Editing a nanobody against a Roseobacteraceae serine protease

The target is a serine protease from Roseobacteraceae.

Target sequence: MLNGLRAEAGLAPLSASSALEKAARRHARDMARRGFFAHSGSDGSDVMDRARRAGYRPCQIAENIAKGQRSVEEVVADWMTSPGHRRNMLNDGVRDYGMVRGDGNVWVLVLGRDGC

Starting nanobody, numbered sequentially along the chain: QVQLQESGGGLVQAGGSLRLSCAASGRVEGIFIEGWFRQAPGKEREFVAAVIVRTGSTYNADSVKGRFTISRDNAKNTVSLQMNSLKPEDTAVYYCAAITFDPKKGRFYKYWGQGTQVTVSS

Predicted starting complex, target first:
């Protein structure tokens, strides 16, 4: 659905990245295990730090988080109604993504571009 | 504003078919995404299917792939859900939902219908 919404906006599709998925999964796990909901990790890390630790070399990075949705289609559609989340998904400077649904229906989408 | 009204629910035997319709009224020109959700008694609401209006791209939940088909009549502003090979597990209230874009305000809005009951007997 993410790439379908990008195509509707005239944007290139994103590629799945195992590094960004790893960064997303670690943050989703952190939020679920430590009981918080924020872009900052429990160790003070930001999404850039987490992407680097996962082996990505980001020159651009963005993150969407959500809680409670029970499908990827629902969470992506809901992010469209939020200006900041929409801007991240429709950013034409990113090339890659990683998305996870963690415990407690915590969702993390990391968007990035490497090698610039 | 957009108002959504579902129709076509009812009682059907397992293996049967139903076609749900959702008529949109009001400021319908801004409808961007339309879809269907369902909620069975004692369960949380779940996604069923969606269509991106401008491109016609469709998405189905895994539990209904191959059995349900979402379609949209753009001239009538009506989205439909063709439900084939119905199972008792498909018994739920089915809700139409829409995401709209208001160009004057530069904002997206989410609207829900009131729901239509589908009951599949064994």
């Amino acid at each position: 659905m993410l790439n379908g919404l990008r195509a509707e906006a005239g944007l290139a599709p994103l590629s799945a990245s195992s590094a960004l998925e790893k960064a997303a999964r670690r943050h989703a796990r952190d939020m679920a295990r430590r009981g918080f909901f924020a872009h900052s990790g429990s160790d003070g890390s930001d999404v850039m730090d987490r992407a680097r630790r996962a082996g990505y070399r980001p020159c651009q990075i963005a993150e969407n988080i959500a809680k409670g949705q029970r499908s990827v289609e629902e969470v992506v559609a809901d992010w469209m109604t939020s200006p900041g989340h929409r801007r991240n998904m429709l950013n034409d400077g990113v090339r890659d993504y990683g998305m996870v649904r963690g415990d407690g229906n915590v969702w993390v989408l990391v968007l990035g571009r490497d090698g610039c | 504003q957009v108002q959504l009204q579902e129709s076509g629910g009812g009682l059907v035997q397992a293996g049967g078919s139903l076609r749900l319709s959702c008529a949109a009224s009001g400021r319908v020109e801004g409808i961007f995404i339309e879809g269907w959700f369902r909620q069975a008694p004692g369960k949380e609401r779940e996604f069923v299917a969606a269509v991106i209006v401008r491109t016609g791209s469709t998405y189905n939940a895994d539990s209904v792939k191959g059995r349900f088909t979402i379609s949209r009549d753009n001239a009538k502003n009506t989205v439909s859900l063709q439900m084939n090979s119905l199972k008792p597990e498909d018994t739920a209230v089915y809700y139409c939902a829409a995401i709209t874009f208001d160009p004057k305000k530069g904002r997206f809005y989410k609207y829900w219908g009131q729901g239509t009951q589908v009951t599949v007997s064994s």

All structures and outcomes here are computed predictions, unconfirmed by experiment.

Were the binder to carry Ile33→Trp in CDR1, Ile52→Val in CDR2 and Ile99→Val in CDR3, how would it fare?

Result: Likely far worse than the starting design, which remains the current lead. Ile33 rests on the target's Met1 and Leu5, Ile52 on its Gly4, Leu5 and Glu8, and Ile99 on its Ala77 and Thr81. The mutant has no reliable placement. Tryptophan may crowd its site while the valines leave gaps.

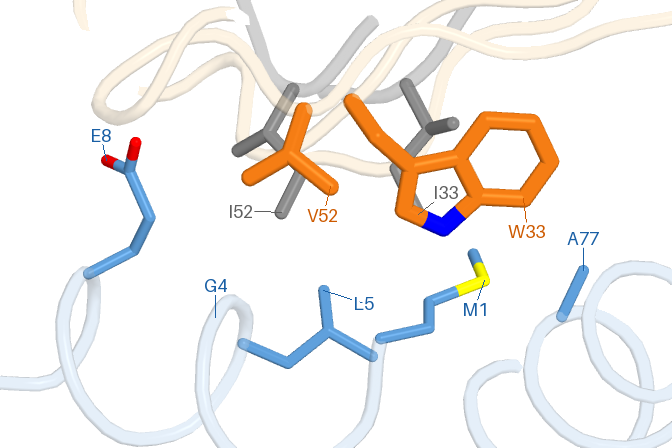
Ile33→Trp and Ile52→Val, with old side chains gray, new ones orange, and target residues including Met1, Leu5 and Glu8 blue. Here and below, any dashes link polar atoms that lie close in one sampled model; the text goes by what most predictions agree on, which may be fewer bonds.

Should the CDR2 edits Ile52→Leu, Val53→Thr and Thr55→Ala go into affinity maturation?

Result: Yes; they are predicted to boost binding, and this mutant becomes the current lead. Leu52 keeps isoleucine's contacts, Thr53 now grazes target Glu8, and the backbones of binder Arg54 and Ala55 gain hydrogen bonds to Glu8. These may outweigh the loss of Arg54's salt bridge to that glutamate, though no single edit can be credited.

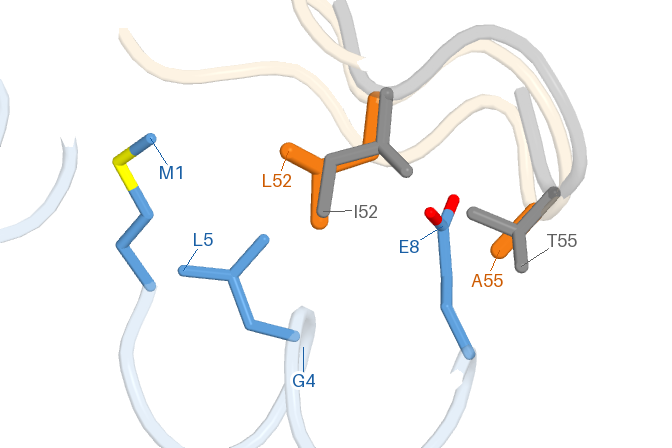
Ile52→Leu and Thr55→Ala beside target Gly4, Leu5 and Glu8.

How do Phe32→His in CDR1, Tyr59→Asp in CDR2 and Phe108→Tyr in CDR3 change binding?

Result: They sharply erode predicted binding and are dropped. Phe32 lies against target Leu5 and Met80, Tyr59 against Met1 and Glu73, and Phe108 against Met80, Thr81 and Arg86. The mutant finds no convincing fit. Added polarity may suit these partly greasy surfaces poorly, and aspartate could repel Glu73.

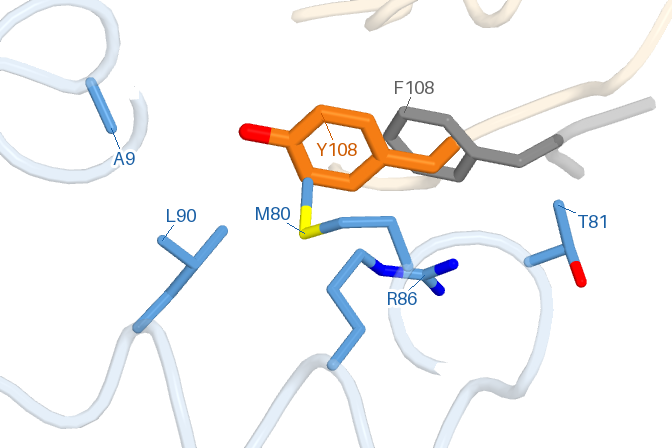
Phe108→Tyr with target Met80, Thr81 and Arg86.

How would a mutant with Ala55→Leu, Tyr59→Gly and the CDR3 edit Gly106→Asp fare?

Result: Likely far worse than the current lead, which stays. Ala55 nestles against target Glu8, Tyr59 covers Met1 and Glu73, and Gly106 only brushes Arg86. Where the mutant sits is uncertain, but glycine removes the tyrosine's entire packing surface, a plausible cost.

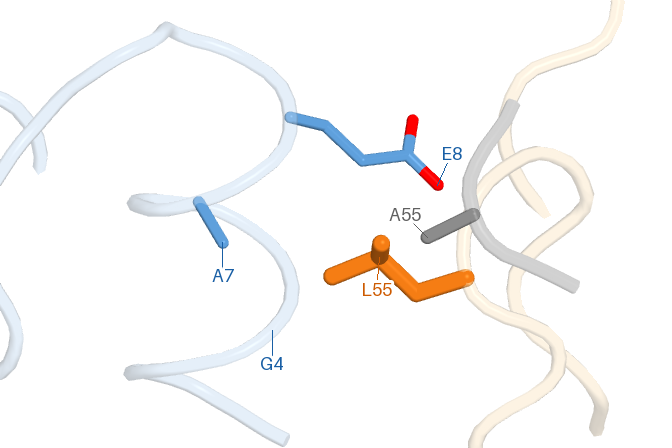
Ala55→Leu near target Gly4, Ala7 and Glu8.

Should Ala55→Lys and the CDR3 edit Lys110→Arg be taken forward?

Result: Optional; predicted binding is about the same, and the current lead is kept. Lys55 preserves the backbone hydrogen bond to target Glu8 and also reaches Ala7, while Arg110 maintains the salt bridge to target Asp78. A bond made through the backbone may explain why position 55 accepts a much longer side chain.

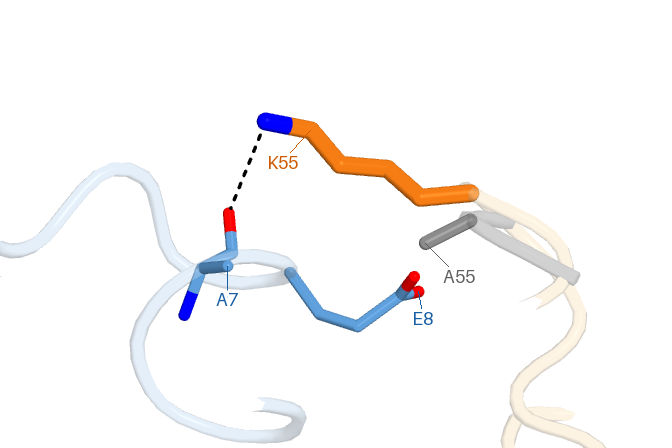
Ala55→Lys beside target Ala7 and Glu8.

What do Leu52→Gln and Tyr59→Met do to binding?

Result: They are predicted to weaken it greatly, so neither is kept. No dependable bound arrangement emerges. Glutamine would bring a polar amide to the spot where leucine meets target Gly4, Leu5 and Glu8, and methionine would replace the flat ring over Met1 and Glu73. Either could be responsible.

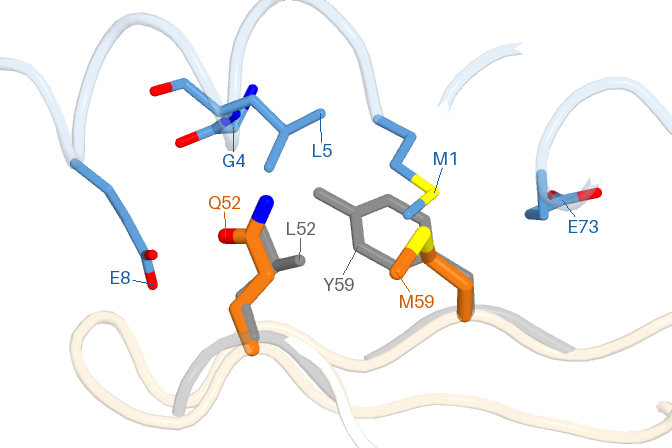
Leu52→Gln and Tyr59→Met laid onto the earlier design's pose, with target Met1, Leu5, Glu8 and Glu73.

Were the binder to carry Ile33→Val, Leu52→Arg and Tyr59→Asp, how would it compare with the current lead?

Result: Likely far worse, and the edits are discarded. Valine shortens a side chain that touches target Met1, Leu5 and Ala77, while the other edits put charges at packing positions. The mutant cannot be placed with confidence, suggesting that any attraction between Arg52 and target Glu8 fails to compensate.

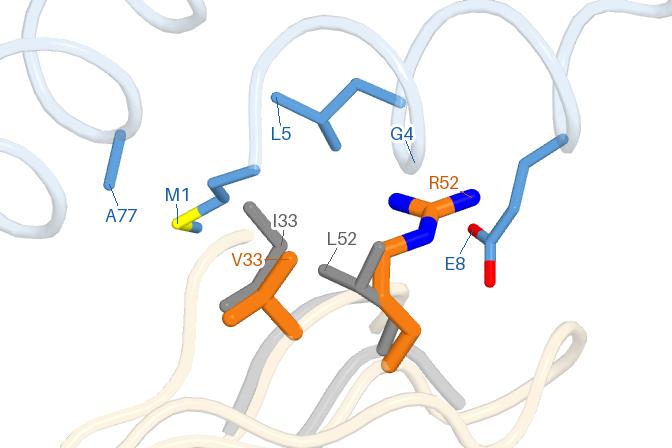
Leu52→Arg and Ile33→Val laid onto the earlier design's pose, with target Met1, Leu5, Glu8 and Ala77.

Should Leu52→Phe and Phe108→Trp go into affinity maturation?

Result: No; they are expected to undermine binding severely. Both larger side chains keep their predecessors' target partners: Gly4, Leu5 and Glu8 for Phe52, and Met80, Thr81 and Arg86 for Trp108. Elsewhere some contacts form and others vanish, so the contacts do not readily explain the drop.

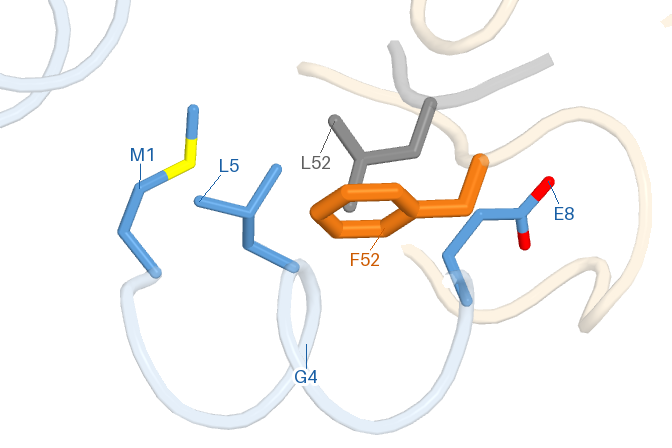
Leu52→Phe with target Gly4, Leu5 and Glu8.

Briefly, how do Leu52→Phe, Arg54→Phe and Phe108→Tyr change binding?

Result: They badly erode modelled binding, and the current lead stands. Leu52 and Arg54 both lean on target Glu8, and Phe108 sits by Met80 and Arg86. The mutant has no trustworthy pose; rigid rings in CDR2 might disturb the loop's fit around Glu8.

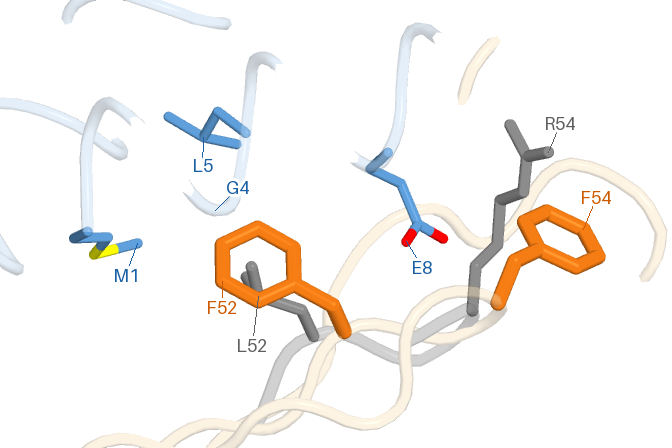
Leu52→Phe and Arg54→Phe near target Gly4, Leu5 and Glu8.

How would the binder fare with Glu29→Ser in CDR1 and Lys110→Ala?

Result: Likely far better, making this mutant the current lead. Position 29 has no stable target contact before or after. Ala110 gives up the salt bridge to target Asp78 and merely skims Arg86. The binder shifts: its Phe32 moves from target Leu5 to Glu8 and Ala9, its Ile33 leaves Met1 and Leu5, and its framework Phe37 gains Ala77. Removing the lysine may free it to settle better, but the edits are not tested separately.

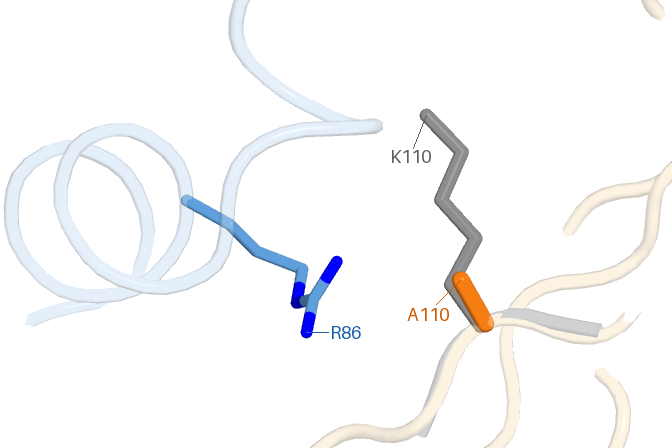
Lys110→Ala with target Arg86, the old binder laid onto the new pose.

Should Arg54→Phe, Ala55→Glu and Ala110→Tyr be adopted?

Result: No; predicted binding falls steeply. The backbones at binder positions 54 and 55 hold target Glu8, which a new glutamate could repel. Tyrosine also adds bulk where alanine scarcely meets Arg86. With the mutant's placement unresolved, these reasons remain guesses.

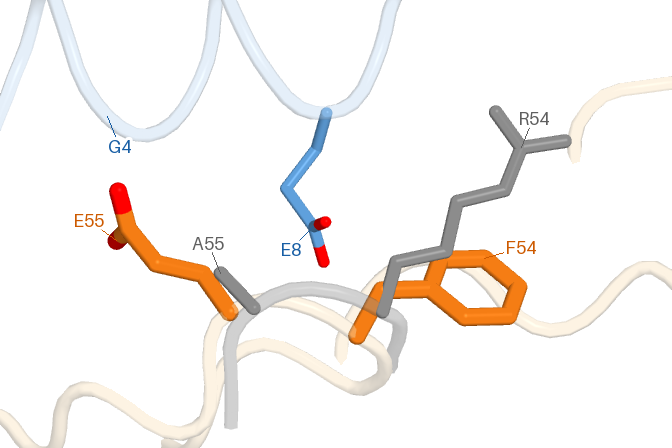
Arg54→Phe and Ala55→Glu beside target Gly4 and Glu8.

How do Leu52→Phe and Tyr59→Val affect binding?

Result: They greatly reduce computed binding and are left behind. Leu52 touches target Gly4 and Glu8, whereas Phe52 touches Leu5 and Glu8; Val59 still reaches Met1 and Glu73. Such modest differences hardly explain the loss, although every mutant so far with Phe52 fares poorly.

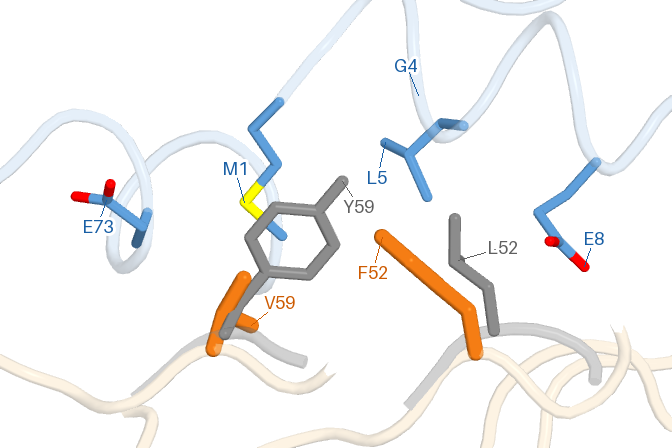
Leu52→Phe and Tyr59→Val with target Met1, Gly4, Leu5, Glu8 and Glu73.

Were the binder to carry Phe32→Ile and the CDR3 edit Arg107→Glu, how would it fare?

Result: Likely better, and this mutant takes over as the current lead. Ile32 keeps target Glu8 and Ala9 but releases Met80. Arg107 has no lasting partner, whereas Glu107 forms a salt bridge with target Arg87. Binder Ile33 and Leu52 also regain target Leu5, and Ile99 reaches Arg86. Both charge pairing and repacking may contribute.

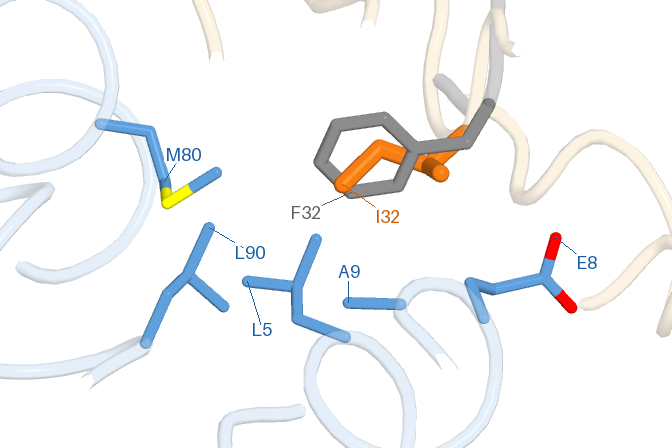
Phe32→Ile among target Leu5, Glu8, Ala9 and Met80.

Should Leu52→Pro and Phe108→Leu go into affinity maturation?

Result: No; binding is predicted to suffer heavily. In the current lead, Phe108 now rests on target Ala9 and Leu90, with its backbone hydrogen-bonded to Arg86. The mutant docks differently: Pro52 loses leucine's hold on Gly4, Leu5 and Glu8, and Leu108 lands on target Met1, Leu5, Glu73 and Val76. Proline may distort CDR2, and losing the ring may loosen CDR3.

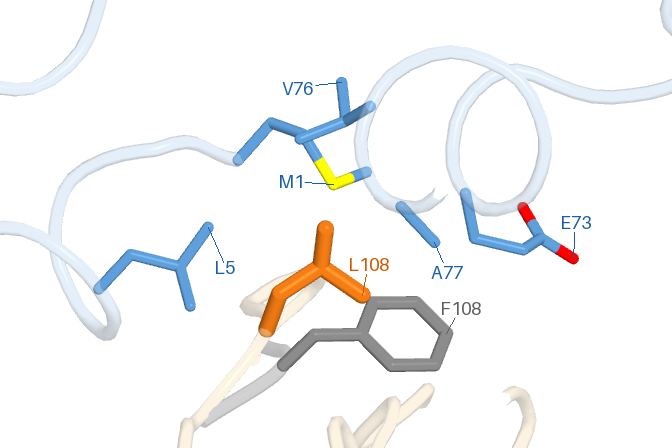
Phe108→Leu with target Met1, Leu5, Glu73 and Val76, the old binder laid onto the new pose.

How do Ile33→Leu and the CDR3 edit Tyr109→Leu change binding?

Result: They leave predicted binding about as it is, and neither is carried forward. Leu33 retains target Leu5 and adds Met80, while binder Ile99 loses Arg86. Position 109 only grazes target Arg86 with either side chain, which may explain its tolerance.

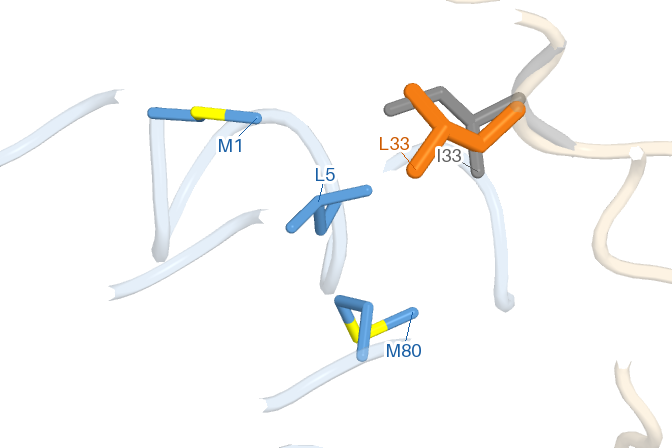
Ile33→Leu near target Met1, Leu5 and Met80.

How would Ile33→Leu fare if paired with Phe108→Trp?

Result: Likely on par with the current lead, which is retained. Leu33 again adds target Met80. Trp108 keeps phenylalanine's contacts with Ala9 and Leu90 and the backbone hydrogen bond to Arg86, and also lies against that arginine. This pose seems to have room for a larger ring.

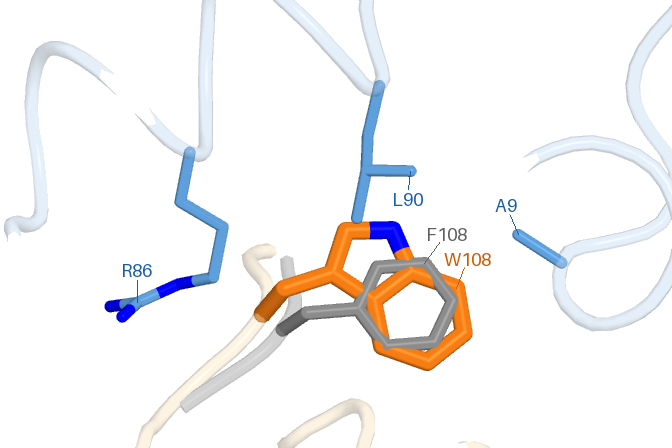
Phe108→Trp beside target Ala9, Arg86 and Leu90.

The best design overall carries Glu29→Ser, Phe32→Ile, Ile52→Leu, Val53→Thr, Thr55→Ala, Arg107→Glu and Lys110→Ala. It is predicted to bind far better than the start, with a confidently modelled interface.

Final sequence: QVQLQESGGGLVQAGGSLRLSCAASGRVSGIIIEGWFRQAPGKEREFVAAVLTRAGSTYNADSVKGRFTISRDNAKNTVSLQMNSLKPEDTAVYYCAAITFDPKKGEFYAYWGQGTQVTVSS

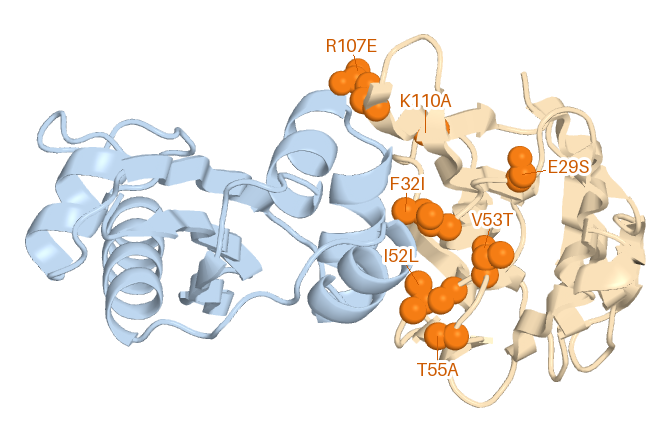
The whole final complex, with the target pale blue, the binder pale orange and side chains that differ from the start as orange spheres.

What does this target want from a binder? Along the target helix bearing Gly4, Leu5, Glu8 and Ala9, the predictions favor aliphatic side chains: isoleucine at binder position 32, isoleucine or leucine at 33, and leucine at 52. The backbone of binder residues 53 to 55 holds Glu8 through hydrogen bonds. They also favor Tyr59 over target Met1 and Glu73, an acidic residue at 107 facing Arg87, and phenylalanine or tryptophan at 108 against Ala9 and Leu90 in the final pose. Binder Phe37, Phe47, Ala61, Ile99 and Trp112 supply nonpolar packing along the target stretch from Glu73 to Thr81. Alanine at 110, together with Ser29, is favored even at the cost of a salt bridge.

The predictions argue against aromatic, polar, charged or proline residues at 52, phenylalanine at 54, and replacing Tyr59. Each of these appears only alongside other edits, so the warnings are inferences from combinations.